# Fitting a minibinder to a SET domain protein

A phenylalanine on one of the target's helices is the landmark of this site: the starting binder gathers around its ring from two helices and the loop between them. The target is a SET domain-containing protein from Hyphomicrobiales, and the binder is a helical miniprotein of 76 residues. Every structure and binding effect described here comes from computation, not measurement.

Target sequence: MVDKVFDRSSVVYVRNVPRKGRGVFANIPFKIGDVIERAPTWGFDEVQANLIDRTALFEYYFVRHDRNLKLDCMTGYIVFGFISIVNHSPDPNAEIRWADEDSGAWASIIAIKDIKVDEEITHRYTNISAYPDAIKFVK

Starting binder: MSPEEVIQKMKNRVEIALERGLAKTREQMKQKVENAAEGFFSRDERRRALEELERRGDDSEMAKFLKEVLRELLAQ

Structure prediction before any mutation:
């Protein structure tokens, strides 16, 4: 039996995913380009990140790669939405996009494929596997 | 926490950091794993985890990395 917990608009729901904890699933169909969710965030600096890293919250925060580093003093962001529960996939159906507003940084999750009802919504970091000093012990 | 559980949690931290792009260099990855070890494990738990890794004789790059981190933390 799947215990679904809906968002306020009922367009997504949450349930357990084996070995990954919770996941976010479509409750309506989405088409390429649809905004699934737009959520506010809280940014934190390197001092705060080192403290956060000592907790389980490490697993839920994001780093932005879409900004000019000269203008962004934040090390990471907590996203206050379902986006923080969305699982990673090497073959995702969604992506995260950032916007800077007077009210702060916002994160949106946007369909990059058509998504059917009950399909898990997943994302992937932009292709950063080309880090100059990439670590080789994955797998 | 058992040595096996400590080792697995350290491995999971590495995997998450790579998956999400939280560490771009070995030094950054080391810091992420050190922070986890300091936040979740006692010194005694870290010592036992290192002893277990040394006993296993595992020469994988992951095992080498975790031993490096634990040795540095225990040397403090």
């Amino acid at each position: 039996m799947v215990d679904k917990v809906f968002d306020r608009s009922s367009v997504v729901y949450v349930r357990n995913v084996p070995r990954k904890g919770r996941g976010v699933f479509a409750n309506i169909p989405f088409k390429i380009g649809d905004v699934i969710e737009r959520a506010p965030t809280w940014g934190f600096d390197e001092v705060q990140a080192n403290l956060i890293d000592r907790t389980a919250l490490f697993e839920y925060y994001f780093v932005r790669h879409d900004r000019n580093l000269k203008l962004d003093c934040m090390t990471g962001y907590i996203v206050f939405g379902f986006i923080s529960i969305v699982n990673h996939s090497p073959d995702p159906n969604a992506e995260i996009r950032w916007a800077d507003e007077d009210s702060g940084a916002w994160a949106s999750i946007i369909a990059i494929k058509d998504i059917k009802v009950d399909e898990e919504i997943t994302h992937r970091y932009t292709n950063i596997s080309a880090y100059p000093d990439a670590i080789k012990f994955v797998k | 926490m058992s040595p096996e559980e400590v080792i697995q949690k350290m491995k999971n931290r590495v995997e998450i950091a790579l998956e999400r792009g939280l560490a771009k260099t070995r030094e950054q990855m080391k810091q992420k794993v050190e922070n986890a070890a300091e936040g979740f494990f006692s010194r005694d738990e870290r010592r036992r985890a290192l002893e277990e890794l040394e006993r296993r004789g595992d020469d994988s790059e992951m095992a080498k990395f975790l031993k490096e981190v634990l040795r540095e933390l225990l040397a403090q």

The landmark is target Phe58, contacted by binder Arg13, Ile16, Leu22 and Lys32. Nearby, target Asp53 and Arg54 form salt bridges with binder Lys32 and Glu38, respectively. A second ring, target Phe137, meets binder Val14, Met62 and Phe65.

Each step makes a pair of edits to the incumbent, the best design so far, and is judged against it. Edited residues always belong to the binder.

## Step 1: Positions 20 and 40

Changing Arg20 to Lys and Phe40 to Met makes predicted binding stronger. In helix 1, Arg20 hydrogen-bonds to the backbone of target Glu59. Lysine reaches the backbone of target Phe58 and Tyr61 instead, while keeping the contact with target Tyr125. Its compact charged tip may fit more easily among backbone carbonyls.

In helix 2, the flexible Met40 lies against target Thr55 and Ala56, where the ring lay against Arg54 and Thr55. Binder Arg13 also gains a hydrogen bond to the target's Thr55 backbone. Either edit could be responsible for the gain, and both enter the new incumbent.

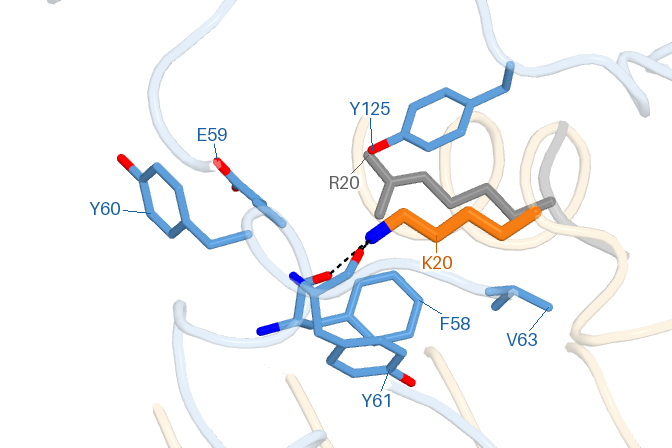
Arg20 to Lys near target Phe58, Glu59, Tyr61 and Tyr125, with the old binder laid onto the new pose, the old side chain gray, the new one orange and target residues blue. The close-ups each come from a single predicted structure, whose polar contacts are dashed; the text counts only contacts that most of the models share.

## Step 2: Positions 25 and 39

With Thr25 to Ser and Gly39 to Ala, predicted binding drops. Loop position 25 only grazes the target, at Phe137 before and Ala134 after. In helix 2, the added methyl of Ala39 rests on target Arg54, but neighboring binder Met40 loses target Thr55. A side chain at 39 may disturb this corner more than it helps. The incumbent stays.

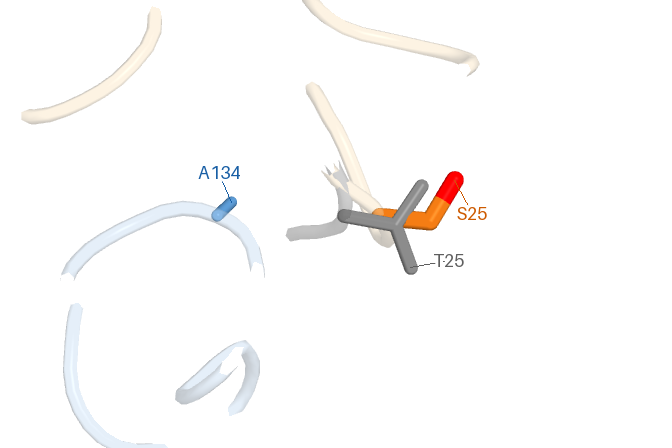
Thr25 to Ser beside target Ala134, with the old binder laid onto the new pose.

## Step 3: Positions 13 and 39

Consider Arg13 to Trp with Gly39 to Gln. The pair is predicted to hurt binding badly, and the variant cannot be placed reliably on the target. In the incumbent, Arg13 of helix 1 lies on target Phe58 and hydrogen-bonds to the backbone of target Asp53 and Thr55. Tryptophan offers a broad ring but little of that bonding capacity. Gln39 also adds bulk near target Arg54, so either edit could explain the rejection.

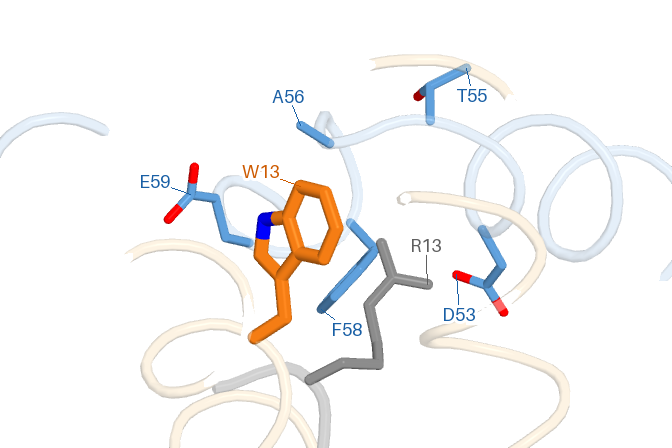
Arg13 to Trp, shown with target Asp53, Thr55, Phe58 and Glu59.

## Step 4: Positions 20 and 40

Lys20 to Tyr with Met40 to Asp is likely to be very detrimental to binding, and no dependable complex emerges. Tyrosine removes the amine that bonded to the target backbone at Phe58 and Tyr61. Aspartate puts a short, charged group where methionine covered target Thr55 and Ala56, a position where shedding water could be costly. Neither edit is kept.

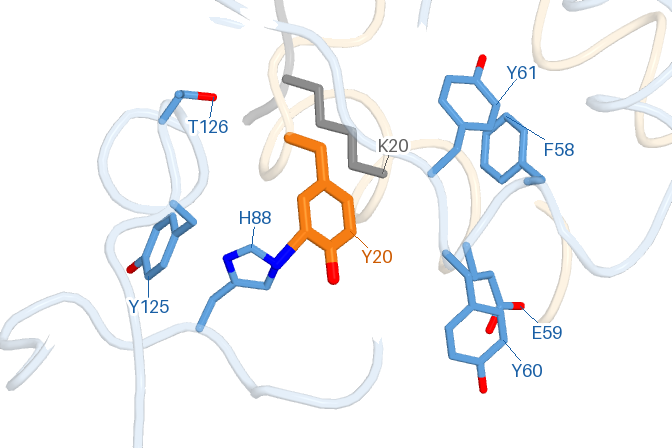
Lys20 to Tyr, shown with target Phe58, Glu59, Tyr61, His88 and Tyr125.

## Step 5: Positions 24 and 40

The binder with Lys24 to Glu and Met40 to Phe is a weaker predicted hit than the incumbent. In the loop, Glu24 hydrogen-bonds to target His65, whereas lysine only brushed target Phe137. Phe40 returns to target Arg54 and Thr55 and gives up Ala56. Binder Asn35 gains hydrogen bonds too, so the contacts do not readily explain the decline. The incumbent stays.

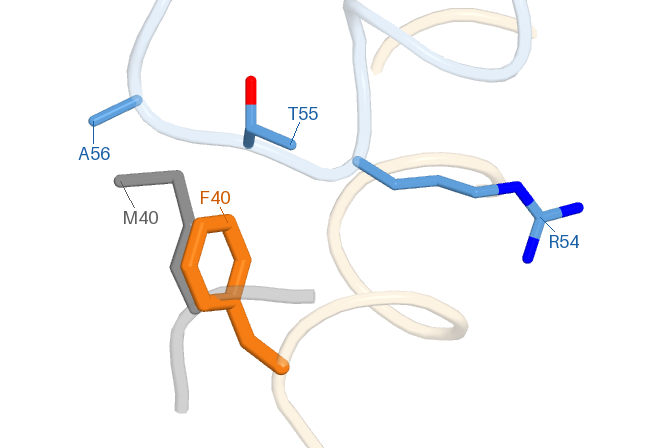
Met40 to Phe beside target Arg54, Thr55 and Ala56.

## Step 6: Positions 21 and 39

Changing Gly21 to Ser and Gly39 to Asp makes predicted binding much weaker, leaving the binder's placement uncertain. Loop residue Gly21 has no lasting target contact, and Gly39 only skims target Arg54. Glycine permits backbone angles that other residues resist, so the cost may lie in the binder's own shape. Any attraction between Asp39 and that arginine does not rescue the pair, which is dropped.

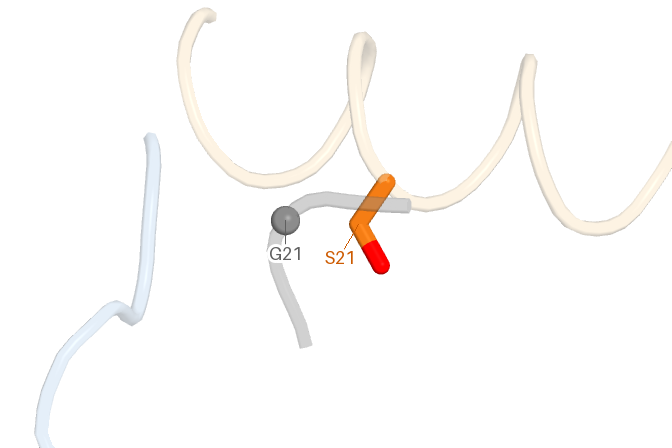
Gly21 to Ser, with the variant laid onto the earlier design's pose and no target residue close enough to draw.

## Step 7: Positions 32 and 36

Given Lys32 to Phe and Ala36 to Asn, predicted binding falls sharply, and no trustworthy pose is found. Both positions lie in helix 2, near target Asp53. Phenylalanine cannot replace the salt bridge that Lys32 makes with that acid, and asparagine favors a helix less than alanine does. Either loss could matter, and the incumbent stays.

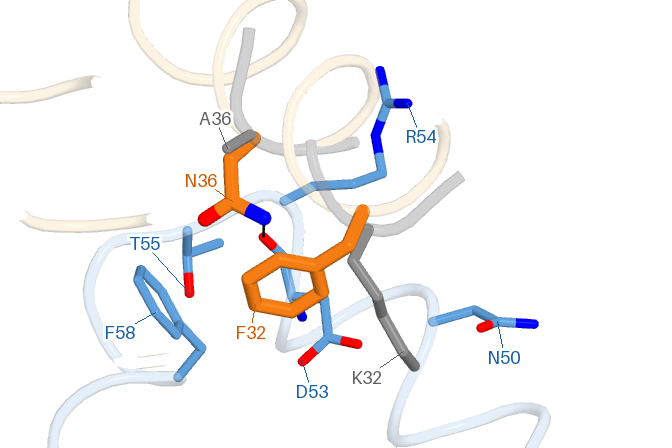
Lys32 to Phe and Ala36 to Asn, shown with target Asn50, Asp53, Arg54 and Phe58.

## Step 8: Positions 19 and 26

Take Glu19 to Lys with Arg26 to Glu. The pair leaves predicted binding about the same. Position 19, in helix 1, moves from target Ile128 to Tyr125. In helix 2, Arg26 has only glancing contacts around target Phe137, while Glu26 forms a salt bridge with target Lys136 but also approaches the like charge of target Asp133. Attraction and repulsion may cancel. The incumbent is retained.

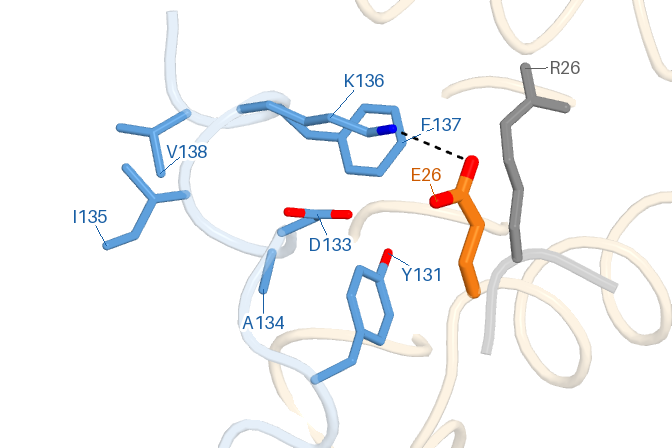
Arg26 to Glu among target Asp133, Ala134, Lys136 and Phe137.

## Step 9: Positions 19 and 22

Glu19 to Met with Leu22 to Lys is likely to be beneficial for binding. Met19 rests its nonpolar side chain on target Tyr125, where glutamate contacted Ile128. In the loop, Leu22 sits against target Phe58, Tyr61 and Val63. Lysine keeps those contacts and adds hydrogen bonds to the backbone of Phe58 and Tyr61.

A hydrocarbon stem with an amine tip plausibly suits this mix of nonpolar side chains and available carbonyls, although its share of the gain is not isolated. Both edits enter the new incumbent.

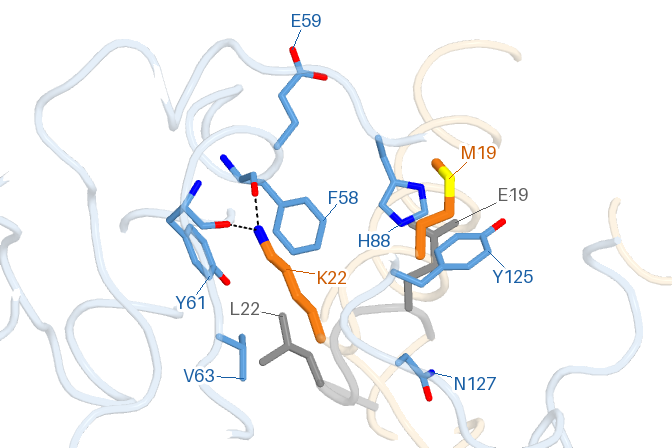
Leu22 to Lys and Glu19 to Met, shown with target Phe58, Tyr61, Val63 and Tyr125.

## Step 10: Positions 24 and 61

The binder with Lys24 to Tyr and Glu61 to Asp is a far weaker predicted hit, with no convincing pose. In the incumbent, Lys24 lightly touches target His65 and Leu69, and Glu61 of helix 4 lightly touches target Phe137. Such marginal contacts do not explain so large a loss. The edits are discarded.

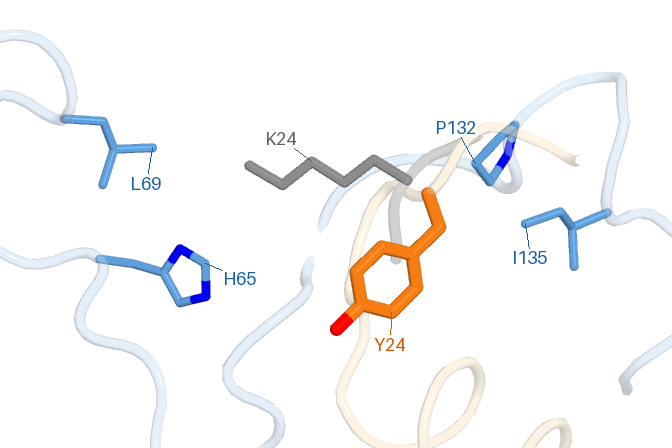
Lys24 to Tyr near target His65, Leu69, Pro132 and Ile135, with the variant laid onto the earlier design's pose.

## Step 11: Positions 14 and 22

Changing Val14 to Ile and Lys22 to Arg makes predicted binding weaker. The larger Ile14, in helix 1, makes firmer contact with target Phe137. Arg22 preserves the hydrogen bonds to the target backbone at Phe58 and Tyr61 but loses target Val63. Its broader tip may fit less neatly than lysine's, though Ile14 could also be at fault. The incumbent stays.

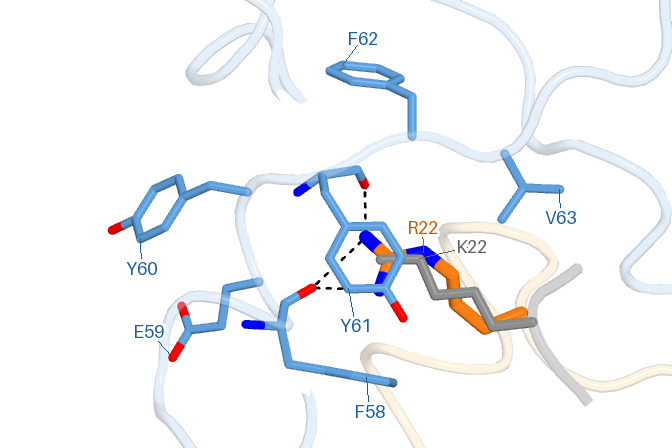
Lys22 to Arg beside target Phe58, Tyr61 and Val63.

## Step 12: Positions 18 and 22

With Leu18 to His and Lys22 to His, predicted binding drops. In helix 1, position 18 trades target Val138 for a wider patch that includes Asn127, Asp133 and Phe137, with hydrogen bonds to the backbone of target Ser129 and Ala130. His22 keeps lysine's backbone partners and adds target Phe62, while binder Phe65 loses target Phe137.

The new contacts may not repay the cost of burying polar rings and giving up lysine's charge. Neither edit is kept.

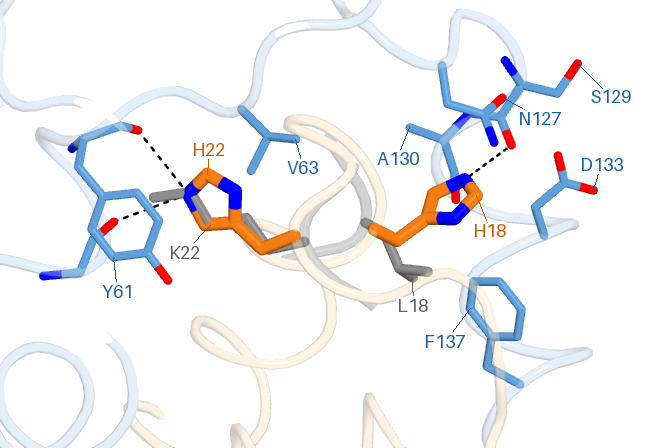
Leu18 to His and Lys22 to His, shown with target Phe58, Tyr61, Ser129, Ala130 and Phe137.

## Step 13: Positions 13 and 23

Now for Arg13 to Asn with Ala23 to Ser. The pair is predicted to hurt binding severely. Asn13 still touches target Phe58, but the shorter side chain loses the hydrogen bonds to the target backbone at Asp53 and Thr55. Binder Ile16 and Ala17 also leave Phe58, suggesting that arginine helps seat helix 1. Loop position 23, previously without steady contact, only brushes target Tyr131 and Ala134. The incumbent stays.

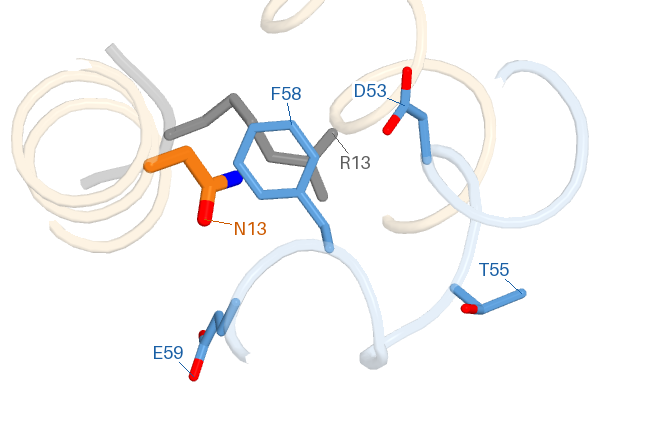
Arg13 to Asn, shown with target Asp53, Thr55, Phe58 and Glu59.

## Step 14: Positions 24 and 61

Lys24 to Tyr with Glu61 to Gln is likely to be strongly detrimental to binding, and the pose is unreliable. As in step 10, the replaced residues have only faint target contacts. Tyr24 is common to both setbacks, which suggests that the loop handles this ring poorly. Both variants also remove Glu61, however, so the cause stays open. The pair is dropped.

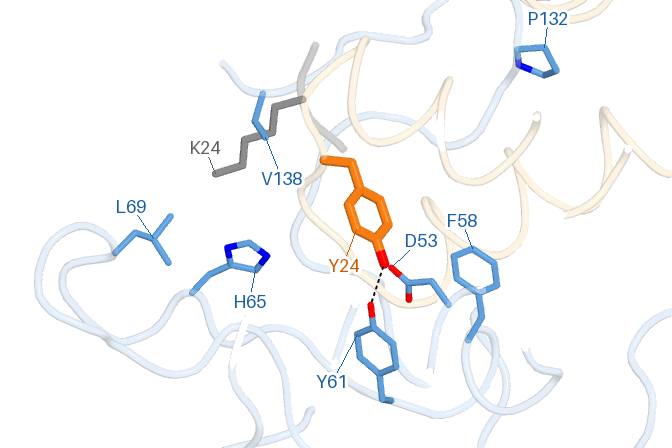
Lys24 to Tyr, shown with target residues including Tyr61, His65, Leu69 and Pro132.

## Step 15: Positions 13 and 20

The binder with Arg13 to Tyr and Lys20 to Met is a weaker predicted hit. Tyr13 lies against target Phe58 and Glu59 without arginine's hydrogen bonds, and binder Ile16 and Ala17 again leave Phe58. Met20 contacts target Phe62 and Tyr125 and bonds through its backbone to target His65, but loses lysine's bond to the target's Glu59 backbone. Packing appears a poor substitute for these charged donors, and the incumbent stays.

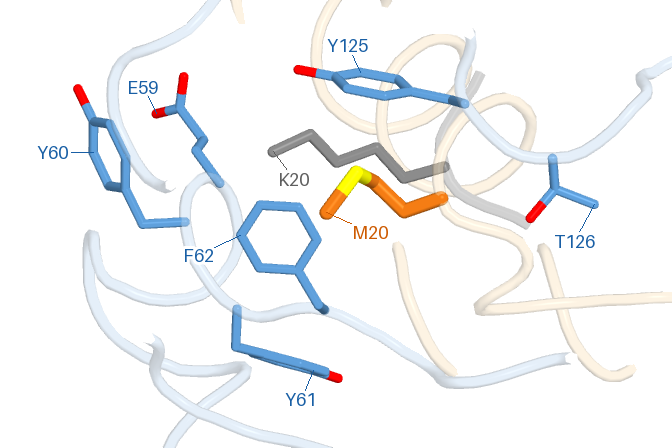
Lys20 to Met, shown with target Glu59, Phe62 and Tyr125.

## Step 16: Positions 19 and 46

Changing Met19 to Glu and Arg46 to Leu makes predicted binding weaker. Glu19 stays on target Tyr125 and adds a backbone-to-backbone hydrogen bond with target Thr126, while binder Met40 loses target Thr55. Position 46, in helix 3, has no steady target contact in either form. The tyrosine may favor methionine over a carboxylate, but an indirect effect of Leu46 is also possible. Both edits are discarded.

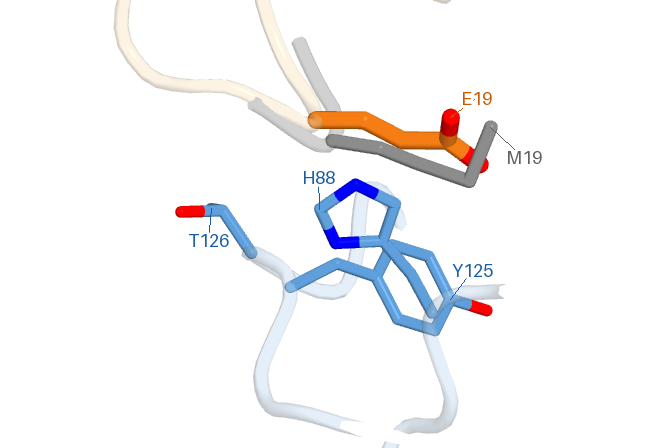
Met19 to Glu beside target His88, Tyr125 and Thr126.

## Step 17: Positions 13 and 40

Given Arg13 to Phe and Met40 to Phe, predicted binding declines. Phe13 keeps the contact with target Phe58 but has no side-chain donor for the target backbone at Asp53 and Thr55. Binder Ala17 loses Phe58, and binder Lys20 loses its bond to target Glu59. Phe40 adds target Ala56 to its Thr55 contact, apparently too little to compensate. The incumbent stays.

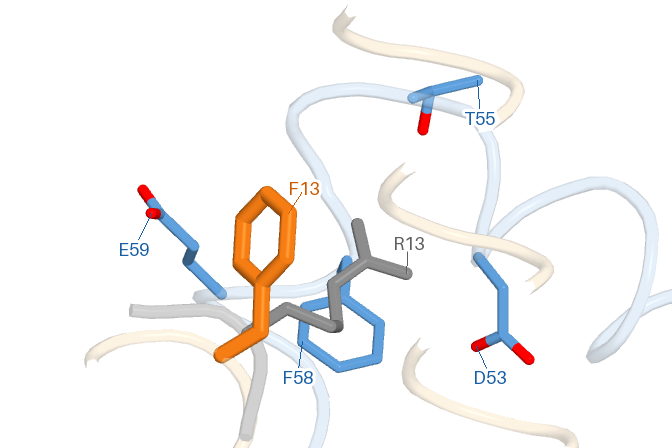
Arg13 to Phe, shown with target Asp53, Thr55, Phe58 and Glu59.

## Step 18: Positions 36 and 65

Look at Ala36 to Gln with Phe65 to Leu. The pair is predicted to help binding. Gln36, like alanine, only skims target Asp53, and Leu65 in helix 4 meets target Phe137 as the ring did. Binder Met40 gains contact with target Arg54. Both new residues suit helices, and the smaller leucine may let the binder settle better, but the contacts say little about the cause. Both edits enter the new incumbent.

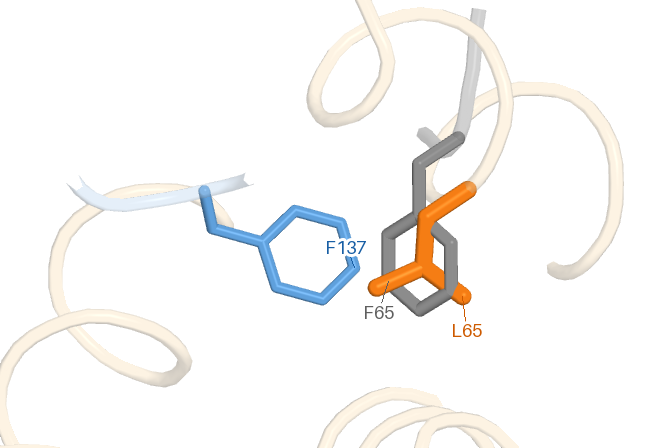
Phe65 to Leu beside target Phe137.

## Step 19: Positions 13 and 65

Arg13 to Leu with Leu65 to Ile is likely to be highly detrimental to binding, and the variant has no credible placement. Leu13 cannot supply arginine's hydrogen bonds to the target backbone. Ile65 branches closer to the main chain than leucine, which could disturb helix 4 or its fit against target Phe137. The incumbent stays.

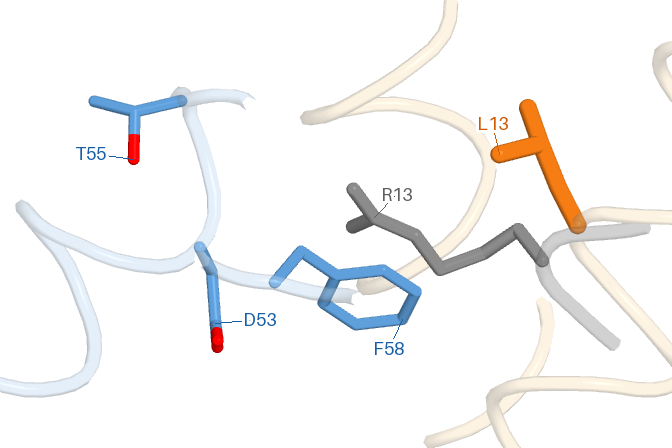
Arg13 to Leu, shown with target Asp53, Thr55 and Phe58.

## The resulting design

The best design is the incumbent from step 18. It carries Glu19 to Met, Arg20 to Lys, Leu22 to Lys, Ala36 to Gln, Phe40 to Met and Phe65 to Leu. It is predicted to bind far better than the starting design, and its interface is modelled with confidence.

Final binder: MSPEEVIQKMKNRVEIALMKGKAKTREQMKQKVENQAEGMFSRDERRRALEELERRGDDSEMAKLLKEVLRELLAQ

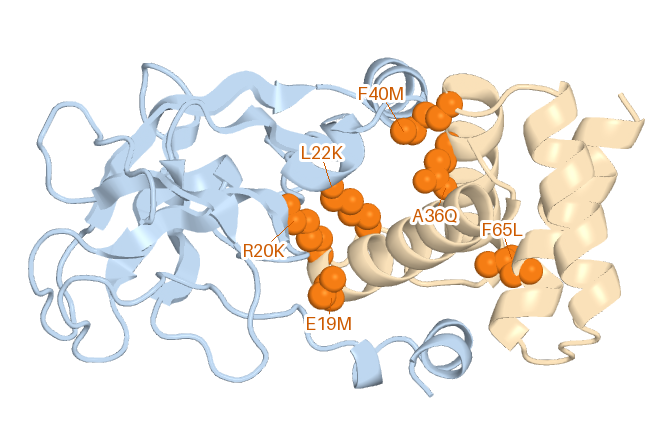
The whole final complex, with the target pale blue, the binder pale orange and side chains that differ from the start as orange spheres.

## What this target wants

Around target Phe58, the predictions favor long, positively charged side chains that can both pack and donate hydrogen bonds to the target backbone. Binder Arg13 reaches target Asp53 and Thr55, Lys20 reaches Glu59, and Lys22 reaches Phe58 and Tyr61. Binder Ile16 and Ala17 add nonpolar cover on the ring. Alongside, binder Lys32 and Glu38 supply complementary charges for target Asp53 and Arg54.

Elsewhere, the predictions favor nonaromatic, hydrophobic side chains: binder Met19 on target Tyr125, Met40 on target Arg54 to Ala56, and Val14, Met29, Met62 and Leu65 around target Phe137.

Since edits come in pairs, the cautions are inferences. The predictions disfavor replacing binder Arg13 or Gly39, as every variant that does so fares worse. They also argue against uncharged residues at binder positions 20 and 32, arginine or histidine at 22, aspartate or a return to phenylalanine at 40, and tyrosine at 24 combined with loss of Glu61. Extra contacts alone do not reliably improve predicted binding, especially when they cost the hydrogen bonds to the target backbone around Phe58.